# Nanobody edits against a YdhG-like domain

The target is a YdhG-like domain-containing protein from Actinomycetes.

Target sequence: MAEKPPDSVDEYLAAFPAEERAVLEEIRQTIRRAAPTAVESISYGMPTFSVQGHSLLYFAGWKHHVAVYAIPTMSPALEKELVNFRKAKDTLNFPLTRPMPYDLIDRLTRAVIDLRGSTQR

Starting nanobody sequence: EVQLVESGGGVVQPGGSLRLSCAASGFTVSAYQMAWYRQAAGIERELIASIWYHGKKFYVDSVKGRFTISRDNSENTMYLQMNSLRAEDTGLYYCARQDDLVPPKFYWGQGTLVTVSS

Computed backbone of the complex, before any changes:
Amino acid sequence: MAEKPPDSVDEYLAAFPAEERAVLEEIRQTIRRAAPTAVESISYGMPTFSVQGHSLLYFAGWKHHVAVYAIPTMSPALEKELVNFRKAKDTLNFPLTRPMPYDLIDRLTRAVIDLRGSTQR
Amino acid sequence: EVQLVESGGGVVQPGGSLRLSCAASGFTVSAYQMAWYRQAAGIERELIASIWYHGKKFYVDSVKGRFTISRDNSENTMYLQMNSLRAEDTGLYYCARQDDLVPPKFYWGQGTLVTVSS
Repeated sequence: MAEKPPDSVDEYLAAFPAEERAVLEEIRQTIRRAAPTAVESISYGMPTFSVQGHSLLYFAGWKHHVAVYAIPTMSPALEKELVNFRKAKDTLNFPLTRPMPYDLIDRLTRAVIDLRGSTQR
Repeated sequence: EVQLVESGGGVVQPGGSLRLSCAASGFTVSAYQMAWYRQAAGIERELIASIWYHGKKFYVDSVKGRFTISRDNSENTMYLQMNSLRAEDTGLYYCARQDDLVPPKFYWGQGTLVTVSS
């Protein structure tokens, strides 16, 4: 069967080798638990989570890391935990050569949700 | 300096074959998501095939079974083998490197023209 570009998160993850796929699947589930009302989709060729039609965050697997996108500057305490993962203003890179910090990913996802909810005032 | 140079385009009859090459410099092709796009007159560039860092290949339905994307890491070159060419395949063919940003930045070659006509 010829393979089309992935149109779903399931198809995206299926394209990865088993070890990377397992890591990406656990990141997916961590985000889903933190954002139970979010809808999964593919944007820019990568997994995207959206709430009420607005993108919450993206993640993708790369050769040596997993990137998580659309993560604004967080609280000072949380930024201290993120400092070694910040690649760019809104981008975090988590090396695949190290244990993936699923707890940190859970907490940052929840913090992004809270931040965006609180900015509606 | 990232550079991509396409070659191999030309005029070919329907049913014929061409092999396009994309010579890359300034980066390693196997470290990035690489792709071929095509642009017919009056239409936006469209993705036709891609190859990811681990070698997984993807094709749009219109070229499935006729086109094969590949790369030679020792030559730092990507290829597109095009078989069973049709008039609808006529267009300017670009190789592209997609970076790992959101929104992604693309690096493009100059394009190589493929004309399929009897």

All structures and outcomes here are computed rather than measured, with each predicted complex scored at its interface.

## CDR2 and the target's N-terminal loop

Round 1 makes the edit F58K (numbering is sequential along each chain), and the predicted effect is strongly negative. In the starting design, the binder's F58, in CDR2, lies against target residues E3, K4, P5 and P6 in the N-terminal loop and A15 in a helix. With lysine there, the complex cannot be modelled reliably. Prolines and alanine offer a good surface for an aromatic ring, and a flexible, charged chain is probably a poor substitute.

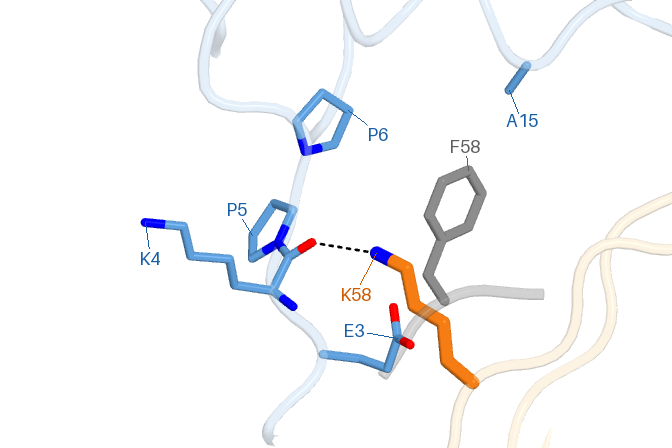
F58K is shown with target residues E3, K4, P5, P6 and A15, with the old side chain in gray, the new one in orange and the target's residues in blue. Here and below, any dashes link polar atoms that lie close in one sampled model; the text follows the consensus of the predictions, so the two can differ.

Round 2 tries F58T, which scores far below the working design, still the starting sequence. Again, no dependable binding arrangement emerges. Threonine is uncharged but short and branched, so it likely cannot cover the stretch of target loop that phenylalanine spans.

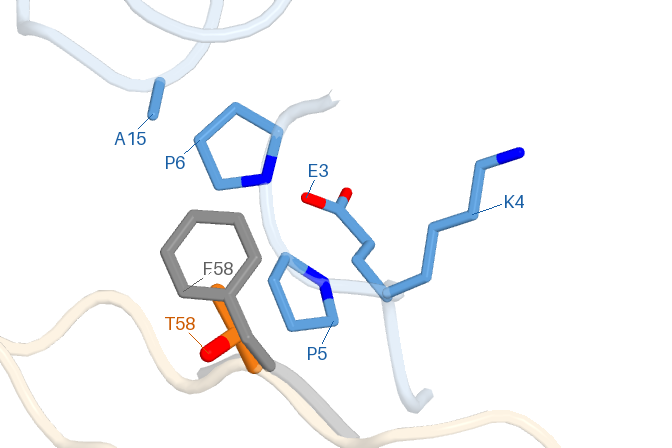
F58T is shown with target residues E3, K4, P5, P6 and A15.

In round 3, F58Y is computed to be highly unfavorable. Tyrosine keeps the ring and adds only a hydroxyl, yet the nanobody's placement becomes uncertain, leaving no new contacts to compare. One possibility is that the site has neither room nor a hydrogen-bonding partner for a polar group at the ring's tip. The binder keeps F58.

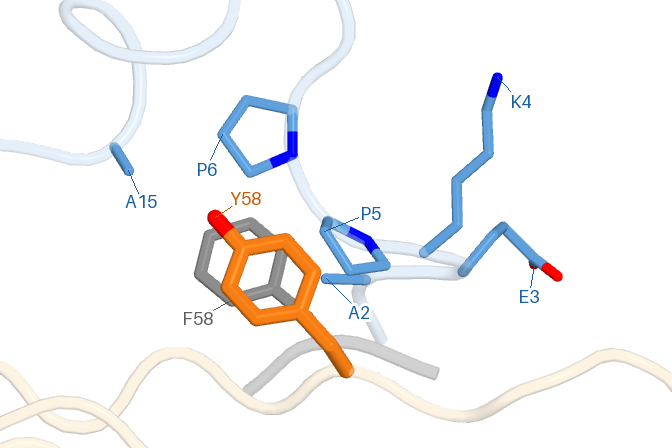
F58Y appears beside target residues A2 through P6 and A15.

## Contacts from CDR3 and CDR2

Round 4 makes D100E in CDR3, and it scores above the working design. The binder's aspartate rests against target W62, hydrogen bonds to target H65 and has a backbone hydrogen bond with target Y69, the latter two in strands. Glutamate makes the same contacts, so they don't explain the gain. Its extra methylene may let the acidic group settle more comfortably. D100E is carried forward.

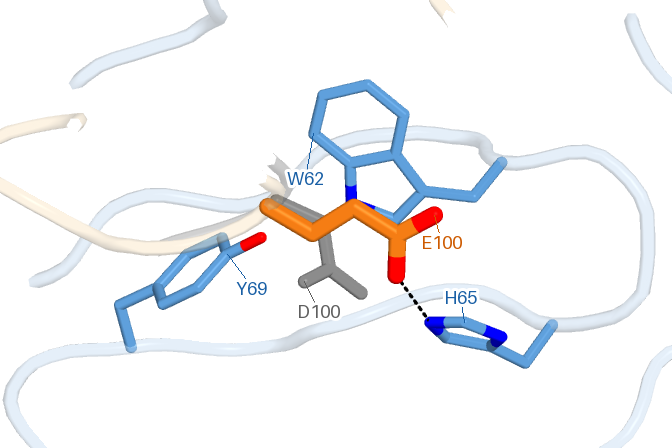
D100E is shown with target residues W62, H65 and Y69.

Round 5 applies F58Y to the design that now carries E100, and the result is far inferior by the score. This time the contacts can be read. Where phenylalanine covers target E3 through P6 and A15, tyrosine only grazes P6 and A15. Elsewhere, binder H54 gains contact with target A15, while binder K64 loses contact with target K4. The hydroxyl seems to disturb the fit along the target's N-terminal loop, and F58 stays.

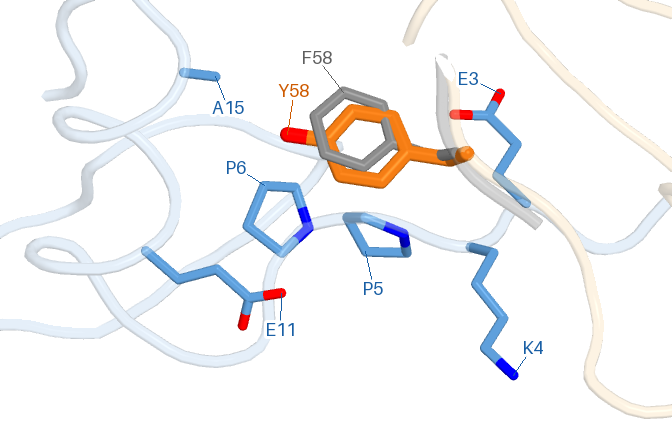
F58Y is drawn with target residues E3 through P6, E11 and A15.

## CDR1 near the target's W62 and K63

Round 6 tests A31I, and the predicted effect is neutral. Alanine at this CDR1 position only brushes target K63, and isoleucine does the same. A larger hydrophobic side chain generally pays off when it has a surface to bury against, and this one apparently finds little. The working design keeps A31.

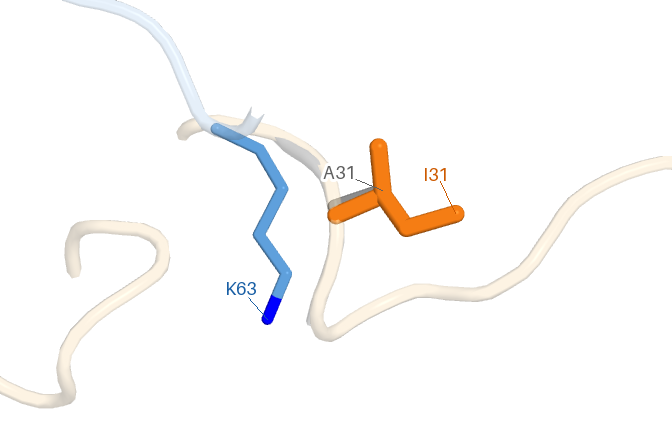
A31I is shown with target residue K63.

The edit in round 7, Q33F, is predicted to destabilize the complex severely. The binder's Q33 makes only glancing contact with target W62, and the phenylalanine variant yields no trustworthy model of binding. A light contact need not mean there is spare room: a rigid ring may crowd the target's tryptophan or the binder's own loops. The edit is dropped.

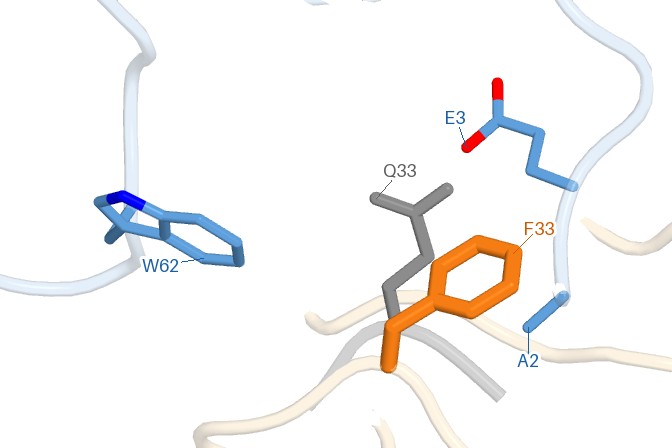
Q33F appears with target residues A2, E3 and W62.

## Hydrogen bonds from CDR2 and CDR3

Round 8 introduces Y59W in CDR2, which scores about level with the working design. Both tyrosine and tryptophan lie against target A2 and keep a main-chain hydrogen bond with the backbone of target E3. That bond uses no side-chain atoms, which may account for the tolerance. Binder F58 loses contact with target A15, and binder K64 with target K4, at no evident net cost. The binder retains Y59.

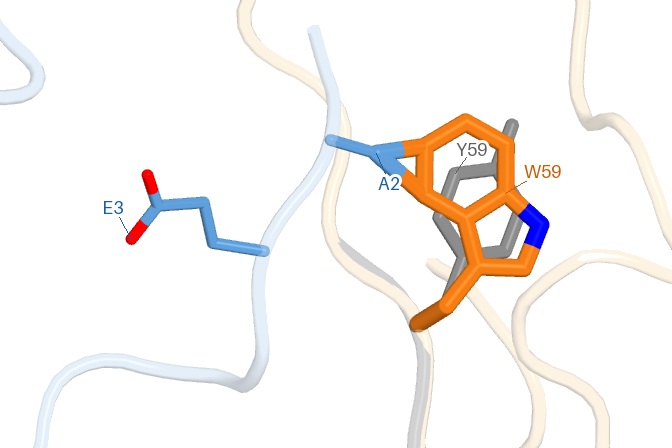
Y59W is shown with target residues A2 and E3.

For Y53F in round 9, the predicted effect is negative. The binder's Y53, in CDR2, sits among target F16, W62 and K63 and hydrogen bonds to E20 on a target helix. Phenylalanine keeps the packing and adds target G61, but has no hydroxyl to offer E20. The lost bond is the likely cost, so Y53 stays. The same hydroxyl that is disfavored at binder position 58 seems useful here, where it has a partner.

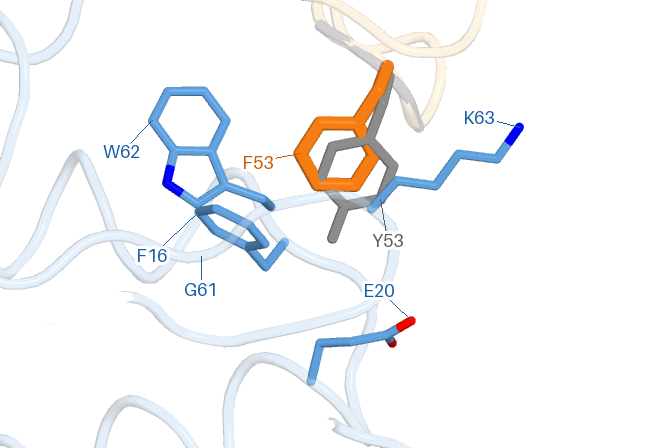
Y53F is drawn among target residues F16, E20, G61, W62 and K63.

Round 10 tries E100V in CDR3, and it scores far below the working design. Glutamate contacts target W62 and forms hydrogen bonds with target H65 and Y69, whereas the valine variant cannot be placed with confidence. Valine has no polar side-chain group, and its branching next to the backbone could also alter the shape of the loop. The binder keeps E100.

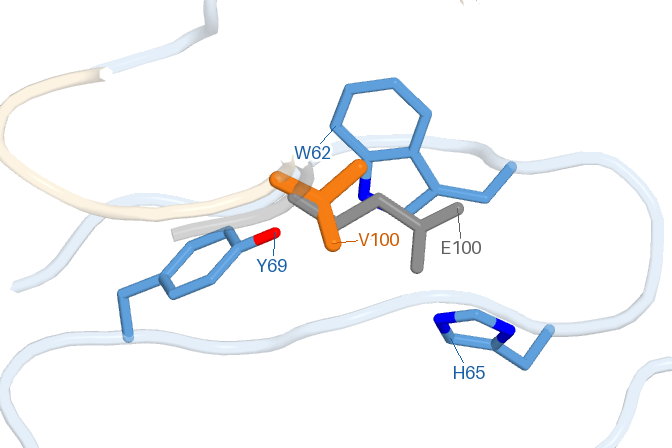
E100V is shown with target residues W62, H65 and Y69.

## CDR2 around the target's F16

In round 11, W52Y is computed to be strongly unfavorable. The binder's W52 spans a largely nonpolar patch formed by target P6, Y12, A15 and F16. With tyrosine, the predicted arrangement is too uncertain to interpret. The broad indole plausibly fills this patch in a way that a single ring with a polar tip cannot, and W52 remains.

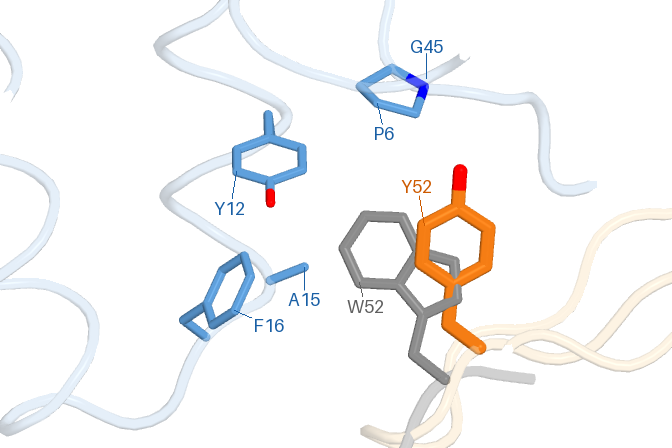
W52Y appears with target residues P6, Y12, A15, F16 and G45.

Round 12 makes H54R, which is far inferior by the score. The binder's histidine rests on F16 and P17 in a target loop, and arginine leaves no reliable picture of the interface. A compact ring probably suits those nonpolar neighbors better than a long, charged chain. The edit is not kept.

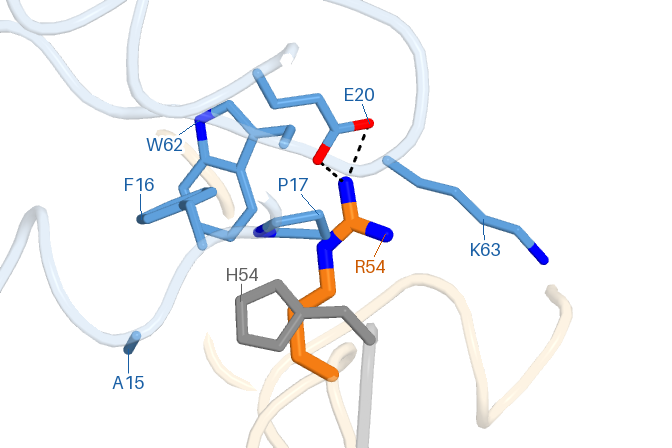
H54R is shown with target residues A15, F16, P17, E20, W62 and K63.

## The target's loops facing CDR1, CDR2 and CDR3

Round 13 tests Q33N in CDR1, and it is predicted to stabilize the complex. Asparagine, like glutamine, only skims target W62, so the contacts offer no explanation. Taken with Q33F, the result suggests that this position prefers a compact side chain, with the shorter amide perhaps easier to accommodate. N33 joins E100 in the working design.

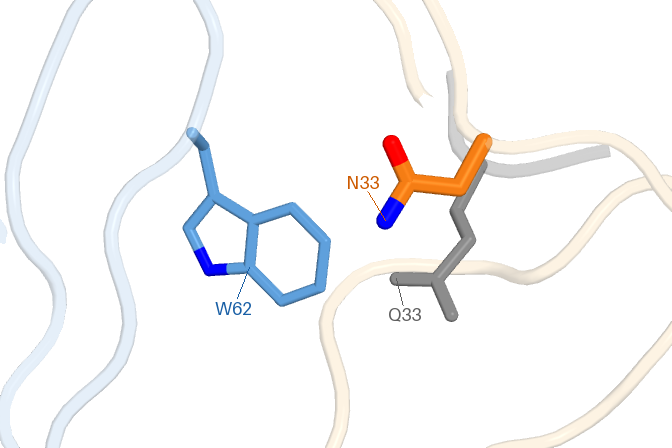
Q33N is shown with target residue W62.

With F58R in round 14, the predicted effect is strongly negative. The binder's phenylalanine lies along target E3, K4, P5 and P6, while the arginine variant has no well-defined placement. Arginine could in principle pair with target E3, but neither it nor lysine replaces the ring successfully. Shape and nonpolar packing appear to matter more here than charge, and F58 stays.

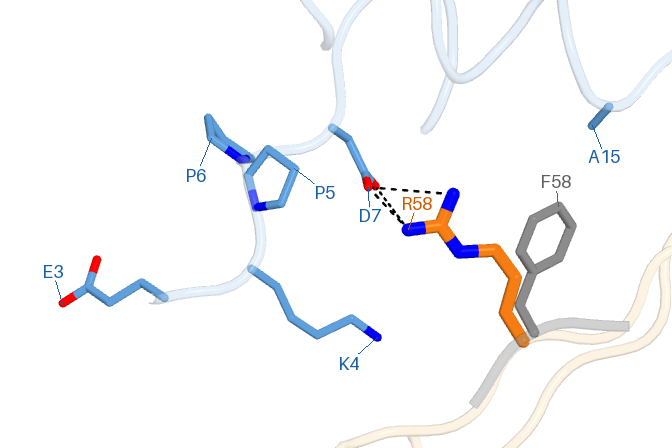
F58R is drawn with target residues E3 through D7 and A15.

Round 15 introduces E100R, which scores far below the working design. Both side chains lie against target W62, and both variants keep the backbone hydrogen bond with target Y69. The bond to target H65 is already absent from the working design's model, so the contacts do not account for the drop. Charge reversal is a plausible cause, since both acidic residues are accepted here and valine and arginine are not. E100 is retained.

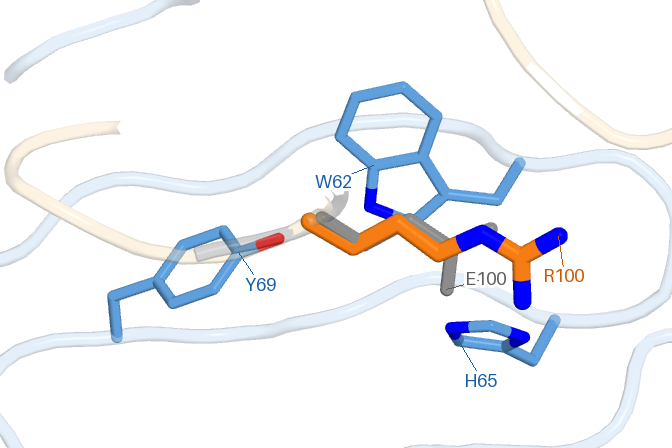
E100R appears with target residues W62, H65 and Y69.

In round 16, P104G in CDR3 is computed to be favorable. Proline sits against Y44 in a target loop, which glycine hardly reaches, and contacts shift across the interface. Binder L47, in the framework, now meets target P5, binder Q98 meets target W62, and binder H54 hydrogen bonds to the backbone of target A15. In exchange, H54 leaves target F16, and binder V102 leaves target Y44 and M46. Glycine's backbone freedom may let CDR3 relax and the nanobody reseat, though no single new contact can be credited. The edit is kept.

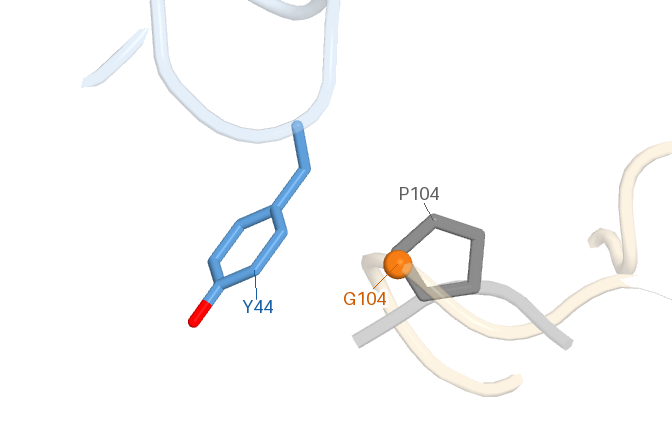
P104G is shown with target residue Y44.

## The whole interface

The best design overall combines Q33N, D100E and P104G. It scores far above the start, and its interface is predicted with confidence.

Final sequence: EVQLVESGGGVVQPGGSLRLSCAASGFTVSAYNMAWYRQAAGIERELIASIWYHGKKFYVDSVKGRFTISRDNSENTMYLQMNSLRAEDTGLYYCARQDELVPGKFYWGQGTLVTVSS

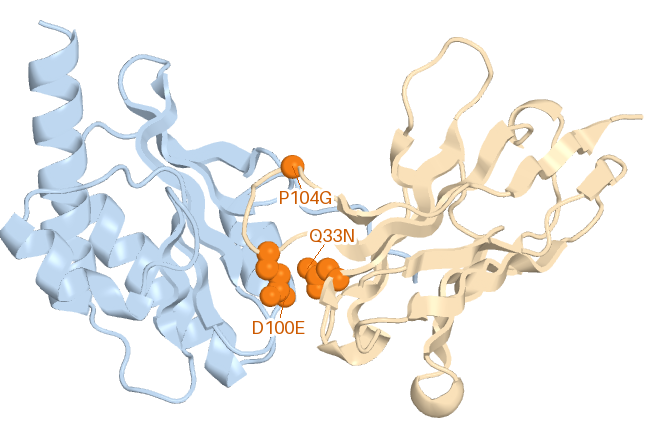
The whole final complex is shown with the target in pale blue, the binder in pale orange and the side chains that differ from the start as orange spheres.

Against this target, the predictions favor a closely matched set of rings in the binder's CDR2. F58 covers the target's N-terminal loop, W52 spans the patch around target Y12 and F16, Y53 combines packing with a hydrogen bond to target E20, and H54 sits against target P17. Beside them, binder K56 forms a salt bridge with target E3, though no edit tests it. Binder position 59 bonds through its backbone and accepts either tyrosine or tryptophan.

Near target W62, the predictions favor an acidic residue at binder position 100, with glutamate ahead of aspartate, and the short amide of asparagine at position 33. They also prefer glycine to proline at binder position 104. In that arrangement, binder P103 covers target Y44, M46 and Y69, while binder L101 contacts target K87 and T91.

The binder edits to avoid, by these predictions, are positive charges at 54, 58 or 100, threonine at 58, valine at 100 and a bulky ring at 33. Extra bulk at 31 brings no computed benefit. Even conservative aromatic swaps are disfavored at the central CDR2 positions, where the modelled interface prefers tryptophan at 52, tyrosine at 53 and phenylalanine at 58.